# Reading a nanobody interface with nitrogen regulatory protein P-II

The starting design is a 116-residue nanobody directed at nitrogen regulatory protein P-II from Borreliaceae. All structures and binding effects described here are computed, and none is measured.

Target sequence: MTKFYNYRIEIVSNLSLELDVFECIEKIEQELGESIYYSKIGNVYGKGKKGEKHGNGVWPEENFILIIYTSNQSIVERLKDIVDDLNRSYPTEGINLFVLRNS

Starting nanobody: QVQLQESGGGLVQPGGSLRLSCAASGDTFSIYIMGWYRQSPGKQRELVATISRSGRTAHVYSVKGRFTISRENAKNAWYLQMNSLKPEDTGVYYCHARIYGSTGSWGQGTQVTVSS

Here is the predicted structure of the unmutated complex.
Amino acid sequence: MTKFYNYRIEIVSNLSLELDVFECIEKIEQELGESIYYSKIGNVYGKGKKGEKHGNGVWPEENFILIIYTSNQSIVERLKDIVDDLNRSYPTEGINLFVLRNS
Amino acid sequence: QVQLQESGGGLVQPGGSLRLSCAASGDTFSIYIMGWYRQSPGKQRELVATISRSGRTAHVYSVKGRFTISRENAKNAWYLQMNSLKPEDTGVYYCHARIYGSTGSWGQGTQVTVSS
């Protein structure tokens, strides 16, 4: 049977924030009484406004990606809140949340 | 504010081991997230490993299986056990400790040199 979800959430974050992200996920699970399942891809590098590798010898920072499928809108909203808070607290580290919504 | 002092650096041959220590003074040790960072000549400072308040750890891909971050609350200290050292591990190693929402504090660094 094909699994059907309303949302795919991707969190792309600097590795320095990984432990903060997981602690936040655990807190959300406790608050909602619901497990948040994810897949993690480590050792990620890419192009963005910060951390981009250039020919000037700057070393790119290591990132990770979490992929989360859920139909629970409360999980989406709480993850958005956490990522927004981390961005305010650590603007130079880099963390982004992307949500693809199934119509 | 926490004050940090690194120790344990030195010269070691490839394949050797070192154990770095970061001693903390000032505030209650257990509220901090700590990270080991390193800076190679001509490069920017980079994360090596980090440990949370609850003892969760993360290591960059290049050191997984070789380096282990740990802490000892009774001694107000964090450690980096570095095994199977390679020349590319050469650099100044810094400890950094922060609480959520703060920029944190840096130690002064300890030199690690891996060469034959």
């Amino acid at each position: 049977m094909t699994k059907f979800y309303n949302y795919r959430i991707e969190i792309v974050s600097n590795l320095s924030l990984e432990l903060d992200v997981f602690e936040c996920i655990e807190k959300i699970e406790q608050e909602l009484g619901e497990s948040i399942y994810y897949s993690k891809i480590g050792n990620v590098y890419g192009k963005g406004k910060k951390g981009e590798k250039h020919g000037n010898g700057v070393w790119p920072e290591e990132n990770f990606i979490l992929i989360i499928y859920t139909s629970n809108q409360s999980i989406v909203e709480r993850l958005k809140d956490i990522v927004d808070d981390l961005n305010r607290s650590y603007p130079t580290e880099g963390i982004n949340l992307f949500v693809l919504r199934n119509s | 504010q926490v004050q940090l002092q690194e120790s344990g650096g030195g010269l070691v041959q490839p394949g050797g081991s070192l154990r770095l220590s970061c001693a903390a003074s000032g505030d209650t040790f257990s509220i901090y997230i700590m990270g080991w960072y390193r800076q190679s000549p001509g490069k920017q400072r980079e994360l090596v490993a980090t440990i949370s308040r609850s003892g969760r750890t993360a290591h960059v891909y290049s050191v997984k299986g070789r380096f282990t971050i740990s802490r000892e609350n009774a001694k107000n200290a964090w450690y980096l056990q570095m095994n199977s050292l390679k020349p590319e591990d050469t650099g100044v190693y810094y400890c950094h400790a922060r609480i959520y929402g703060s920029t944190g504090s840096w130690g002064q660094g300890t030199q690690v040199t891996v060469s034959s």

Residues are numbered sequentially along each chain, without an antibody numbering scheme.

The nanobody sits against a helical stretch of the target. Its framework L47 rests on target L15 and S16, V60 meets target L15 and E62, and Y61 lies against target N43 while making a backbone hydrogen bond to E62. In CDR2, T50, S52 and R56 gather around target L19, and R56 forms a salt bridge with target E26. In CDR3, R98 engages target S16, D20 and Y90, Y100 reaches target D85 and L86, and the G101 backbone hydrogen-bonds to target Y90.

Each trial mutates the current lead, the best design so far, and is compared with it. Mutations are always in the binder.

## 1. Y100→F

Q: In CDR3, Y100 hydrogen-bonds to target D85 and rests against L86. In which direction does Y100→F shift affinity?

A: Neither; predicted affinity is about the same, and the starting design stays the lead. F100 gives up the hydrogen bond, keeps target L86 and also meets D20. The tyrosine hydroxyl seems dispensable.

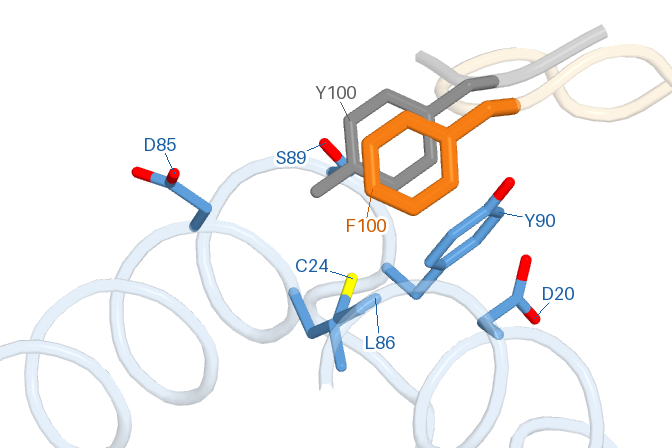
Y100→F near target D20, D85 and L86, with the old side chain in gray, the new one in orange and target residues in blue. These views use one predicted model apiece and draw its polar contacts as dashes; the description keeps to bonds found in a majority of the models.

## 2. A58→G

Q: A58, in CDR2, only grazes target E18. Would you rate A58→G as positive, negative or null for affinity?

A: Strongly negative, by prediction, and it is dropped. The variant cannot be placed on the target with confidence. So faint a contact hardly explains this, though glycine may loosen the backbone as well as removing a methyl group.

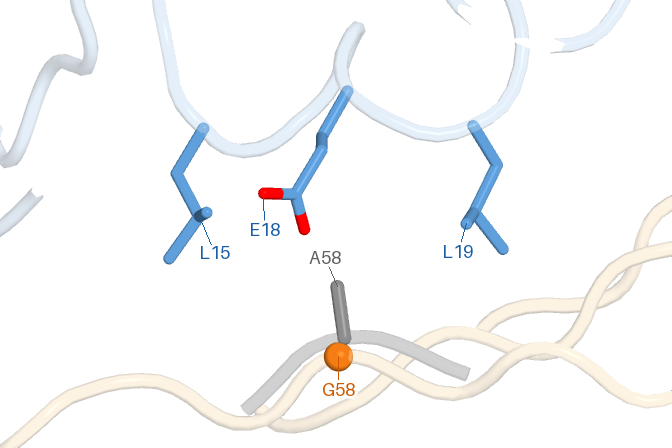
A58→G with target L15, E18 and L19.

## 3. Y32→R

Q: Y32, in CDR1, has no lasting contact with the target. Is the Y32→R variant expected to keep, gain or lose binding?

A: It is likely to gain binding, and it becomes the current lead. R32 forms salt bridges with target D20 and E23 and hydrogen-bonds to Y90. A long, positive side chain plausibly suits these acids, which lie a helical turn apart.

Nearby contacts shift too. Binder I33 settles against target L19 and D20, while T50 eases off target L19, Y100 leaves target L86, and R98 loses its hydrogen bond to target Y90.

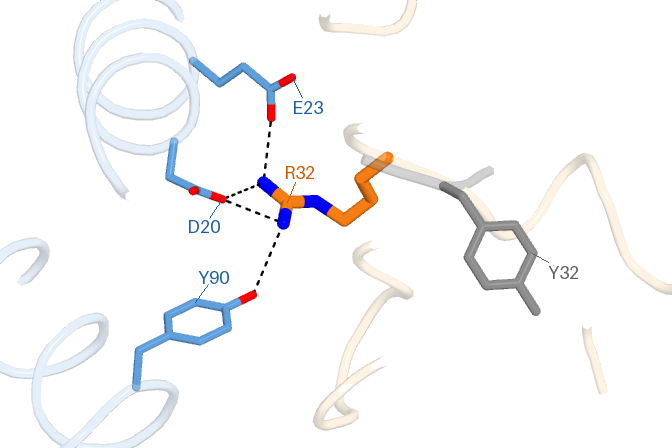
Y32→R with target D20, E23 and Y90.

## 4. A58→D

Q: In the new lead, A58 lightly brushes target L15, E18 and L19. Is the binder improved by A58→D?

A: It appears not; predicted binding is far worse, with no reliable placement, so alanine stays. Aspartate would put a negative charge beside two target leucines and the acidic E18, probably a poor match on both counts.

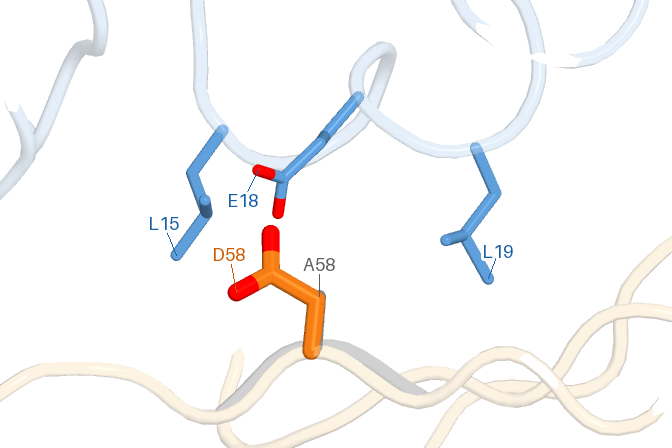
A58→D laid onto the earlier design's pose, with target L15, E18 and L19.

## 5. R32→I/H59→F/S102→T

Q: R32 bonds with target D20, E23 and Y90. H59 in CDR2 grazes target L15 and E62, and S102 in CDR3 grazes target Y90. Which way does R32→I/H59→F/S102→T move affinity?

A: Downward; affinity likely drops, and the lead stands. I32 only skims target D20 and Y90, while F59 and T102 remain marginal. The lost salt bridges are the natural suspect, although the three mutations are not separated.

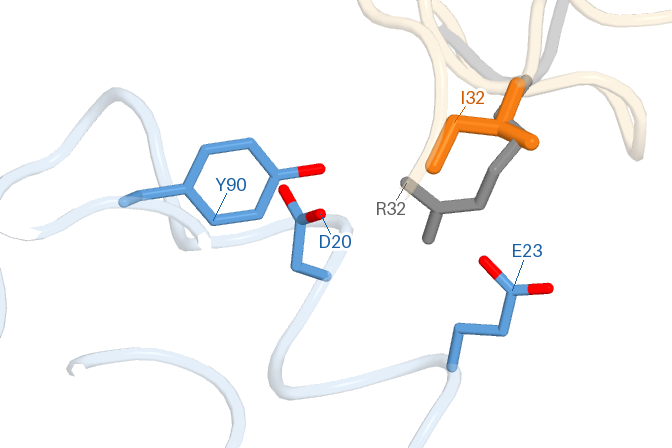
R32→I with target D20, E23 and Y90.

## 6. S102→G

Q: S102 makes only a glancing contact with target Y90. Is S102→G positive, negative or null for affinity?

A: Null, most likely, so serine stays. G102 has no steady contact, and the serine apparently offers little to lose in this design.

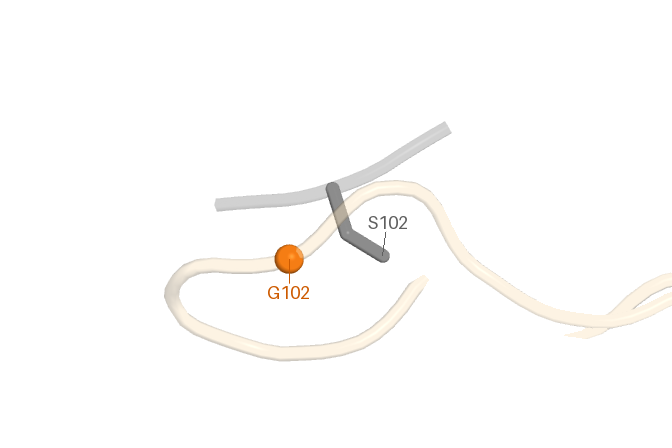
S102→G, with no target residue close enough to be drawn.

## 7. R32→Y/I51→M/R56→I

Q: R32 pairs with target D20 and E23 and bonds to Y90. In CDR2, I51 grazes target L19 and R56 pairs with target E26. Should R32→Y/I51→M/R56→I keep, gain or lose binding?

A: It is likely to lose a great deal, and it is discarded. No dependable pose emerges. Removing both arginines may leave the acidic face of the helix without enough partners, but the methionine could also contribute.

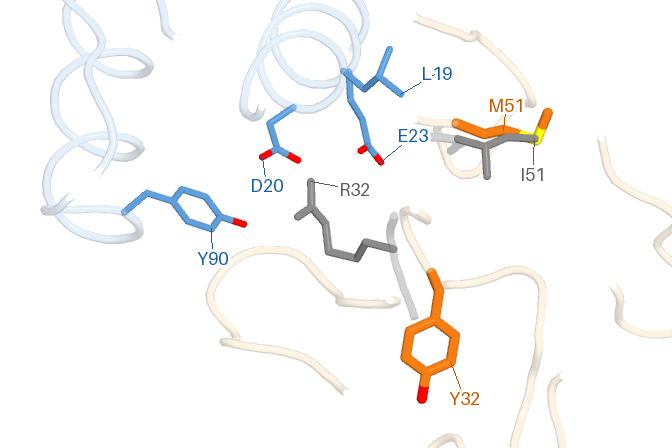
R32→Y and I51→M with target L19, D20, E23 and Y90.

## 8. R98→Q

Q: From CDR3, R98 hydrogen-bonds to the backbone of target S16, forms a salt bridge with D20 and lies against Y90. Does R98→Q improve the binder?

A: It appears not; predicted binding falls sharply and the pose becomes uncertain, so R98 is kept. Glutamine can donate hydrogen bonds, but it is shorter and neutral, suggesting that this site needs arginine's reach, its charge or both.

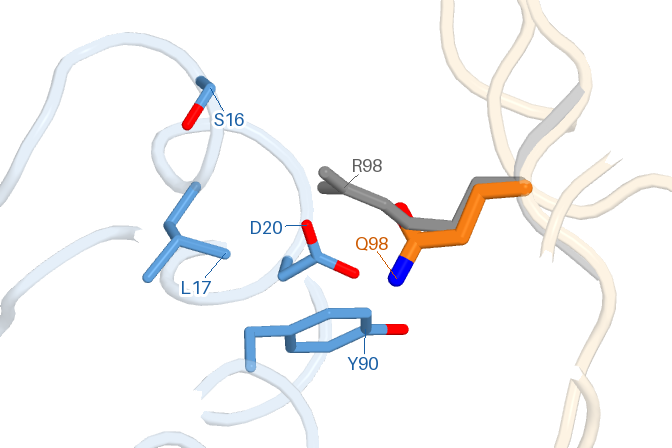
R98→Q laid onto the earlier design's pose, with target S16, D20 and Y90.

## 9. R56→G

Q: R56 forms a salt bridge with target E26. In which direction does R56→G shift affinity?

A: Steeply downward, by prediction, and the lead is unchanged. The variant finds no convincing position on the target. Glycine removes both the charge and the side chain's bulk, and it may also make CDR2 more flexible.

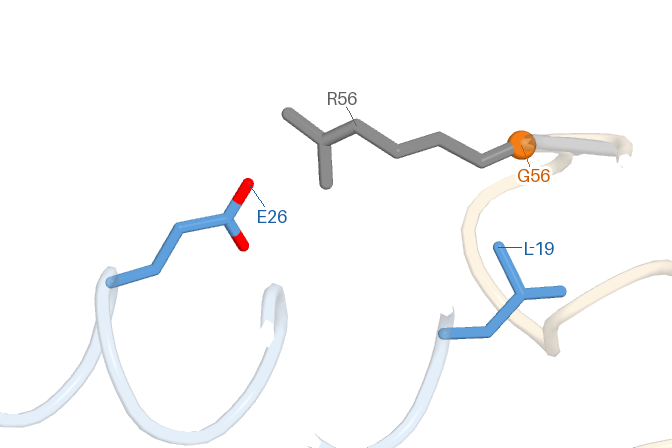
R56→G laid onto the earlier design's pose, with target L19 and E26.

## 10. I33→Y

Q: I33, in CDR1, sits against target L19 and D20. How would you rate I33→Y for affinity: positive, negative or null?

A: Very negative, most likely, so isoleucine stays. The complex can no longer be modelled with confidence. A tyrosine ring may be too large for the space against the helix.

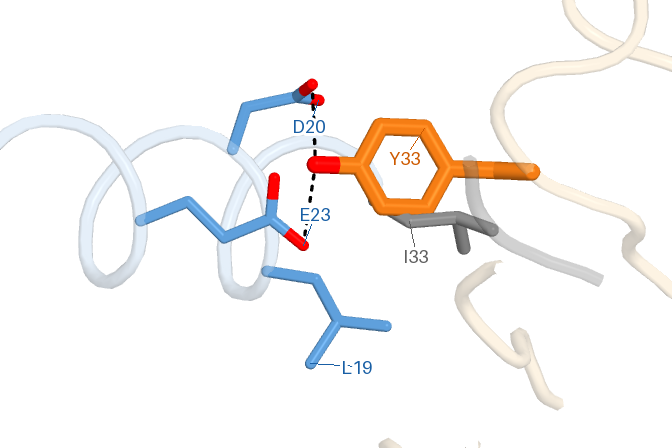
I33→Y with target L19, D20 and E23.

## 11. R32→Y/T50→L/R98→N

Q: R32 engages target D20, E23 and Y90, T50 in CDR2 grazes target L19, and R98 engages target S16, D20 and Y90. Would you expect R32→Y/T50→L/R98→N to keep, gain or lose binding?

A: It is likely to lose heavily, and it is set aside with no trustworthy pose. Both positive partners of target D20 are gone, which fits trial 8, but the share of each mutation is unknown.

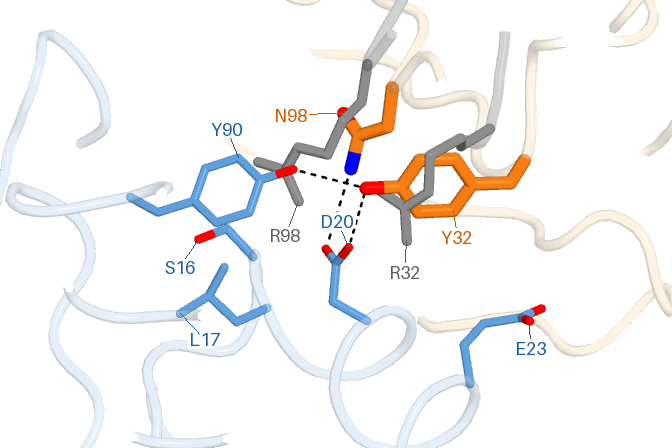
R98→N and R32→Y with target S16, D20, E23 and Y90.

## 12. R56→V

Q: Consider R56 again, with its salt bridge to target E26. Is the binder improved by R56→V?

A: It appears not; predicted binding worsens, though less than with glycine, and R56 is retained. V56 leans on target L19. That nonpolar contact may partly compensate for the lost salt bridge, which glycine could not do.

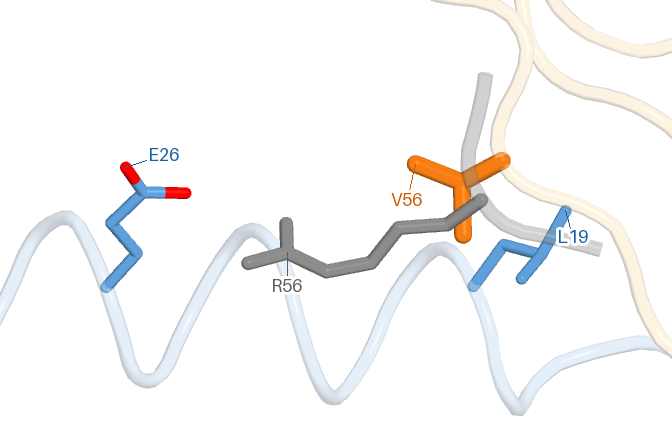
R56→V with target L19 and E26.

## 13. G104→Q

Q: G104, in CDR3, makes no stable contact with the target. Which way does G104→Q shift affinity?

A: Upward; affinity likely rises, and this variant becomes the current lead. Q104 lies against target Y90. Elsewhere, binder R56 now rests on target L19 and F22, and R98 adds a salt bridge with target E93. The gain may come from covering the tyrosine, from steadying a loop by replacing its glycine, or from both.

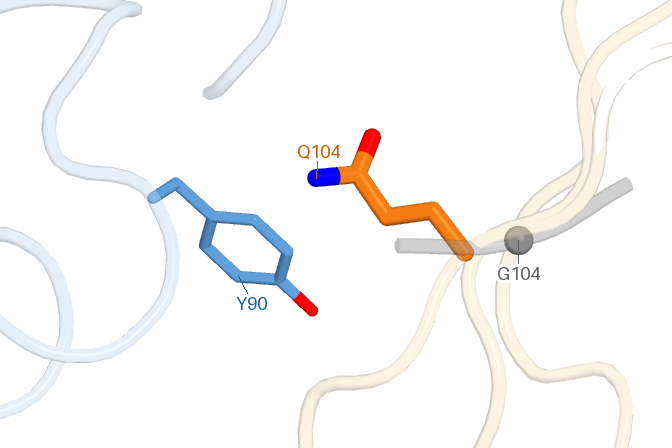
G104→Q with target Y90.

## 14. F29→S/S52→D/A58→V

Q: F29 in CDR1 has no steady target contact. In CDR2, S52 grazes target L19, and A58 grazes target L15, E18 and L19. Is F29→S/S52→D/A58→V positive, negative or null for affinity?

A: Positive, most likely, and all three mutations pass into the current lead. Binder V58 fits against target L15, E18 and L19, D52 meets target L19, and S29 stays out of contact. Binder R98 also presses closer to target D20, while framework K43 loses touch with target W59.

Valine plausibly fills a largely nonpolar spot that suits neither glycine nor aspartate. It is not tried alone, however, so the credit belongs to the set.

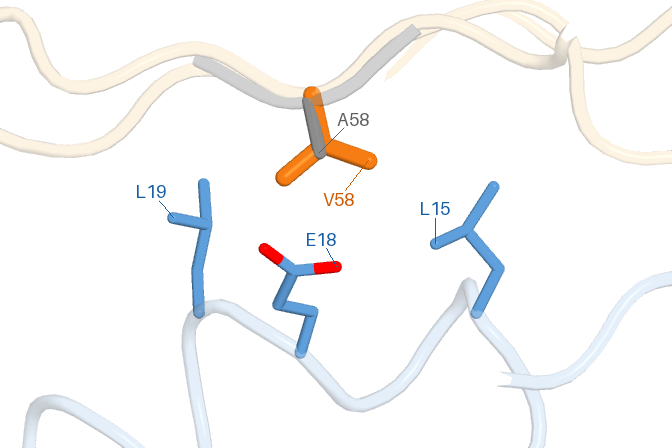
A58→V with target L15, E18 and L19.

## 15. S102→G

Q: In this lead, S102 touches target S89 and hydrogen-bonds to it. Is S102→G expected to keep, gain or lose binding here?

A: It is likely to keep it, and the lead stays as it is. G102 only skims target S89 and Y90, and binder R56 slips off target L19 and F22. These contacts seem to add little, perhaps because water can replace a hydrogen bond between two serines.

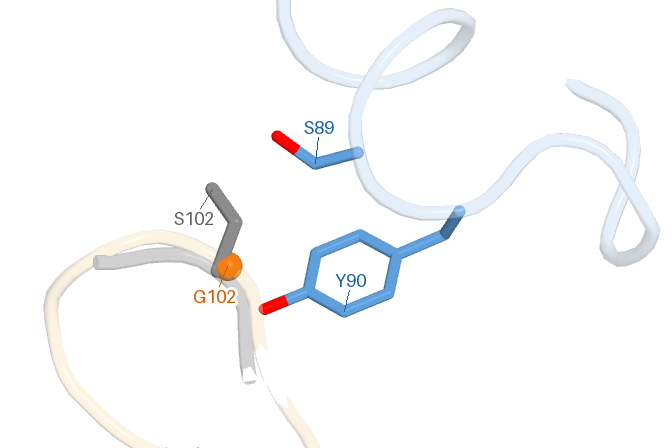
S102→G with target S89 and Y90.

## 16. T50→I

Q: T50 makes only light contact with target L19. Does T50→I improve the binder?

A: It appears not; predicted binding is about the same, so threonine stays. I50 fits against target S16 and L19, but binder R98 loses some of its close contact with target D20. The two changes may cancel.

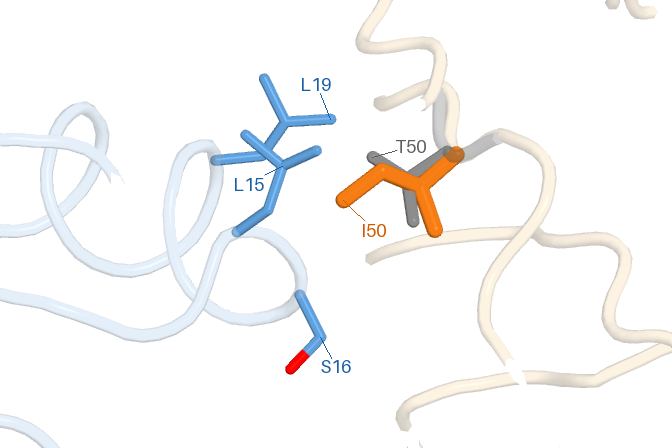
T50→I with target L15, S16 and L19.

## 17. R98→L

Q: R98 now forms salt bridges with target D20 and E93, bonds to the S16 backbone and lies against D20 and Y90. In which direction does R98→L move affinity?

A: Far downward, by prediction; no credible pose remains, and arginine is kept. Leucine offers nonpolar surface but cannot pair with acids or donate a side-chain hydrogen bond. Together with glutamine, it points to a need for a long, positive residue.

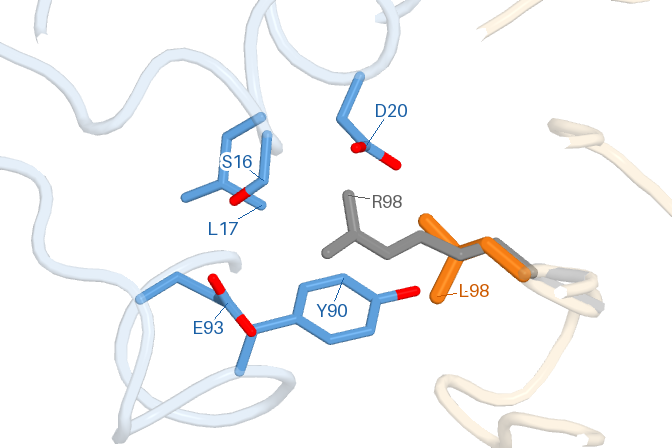
R98→L laid onto the earlier design's pose, with target S16, D20, Y90 and E93.

## 18. I33→Y/R98→Y/Q104→D

Q: I33 rests on target L19 and D20, R98 engages target S16, D20, Y90 and E93, and Q104 lies against target Y90. Would you rate I33→Y/R98→Y/Q104→D as positive, negative or null for affinity?

A: Strongly negative, most likely, and the set is rejected without a reliable pose. I33→Y alone and other replacements of R98 are already predicted to be very costly, so little can be learned about aspartate at 104.

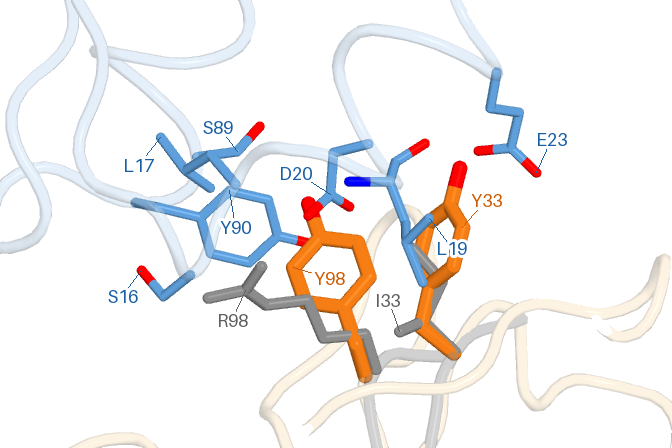
R98→Y and I33→Y laid onto the earlier design's pose, with target S16, L19, D20, E23 and Y90.

## 19. T103→E

Q: T103, in CDR3, has no consistent contact with the target. Should T103→E keep, gain or lose binding?

A: It is likely to keep it, and the lead is unchanged. E103 makes no steady contact either, so its charge is probably left in solvent.

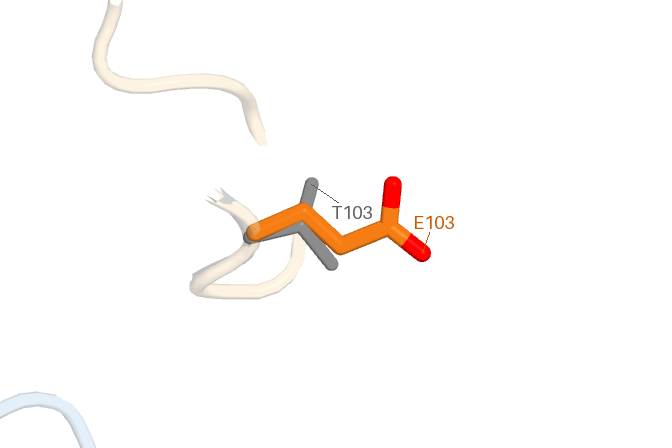
T103→E, with no target residue close enough to be drawn.

## The resulting design

The best design overall comes from trial 14 and carries F29→S/Y32→R/S52→D/A58→V/G104→Q. It is predicted to bind far better than the start, with moderate confidence in the modelled interface.

Final nanobody: QVQLQESGGGLVQPGGSLRLSCAASGDTSSIRIMGWYRQSPGKQRELVATIDRSGRTVHVYSVKGRFTISRENAKNAWYLQMNSLKPEDTGVYYCHARIYGSTQSWGQGTQVTVSS

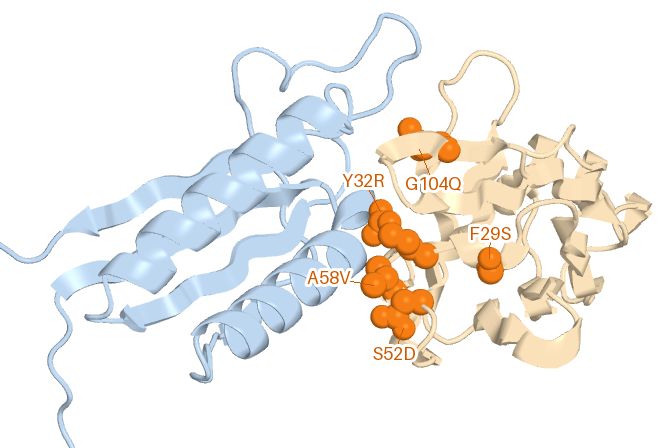
The whole final complex, with the target in pale blue, the binder in pale orange and side chains that differ from the start as orange spheres.

## What this target wants from a binder

The predictions favor long, positive side chains facing the target's acids. Binder R32 pairs with target D20 and E23, R56 with target E26, and R98 with target D20 and E93. Every variant that replaces one of these arginines fares worse.

They also favor modest nonpolar side chains around target L15 and L19, namely binder I33 and V58, with the caveat that valine arrives alongside other mutations. Framework L47, V60 and Y61 extend the interface, though they are never varied. Beside target Y90, glutamine is preferred to glycine at binder position 104.

Binder positions 50, 100, 102 and 103 tolerate the single mutations tried, with no predicted gain. The changes to avoid are neutral replacements for the three arginines, tyrosine at 33, and glycine or aspartate at 58.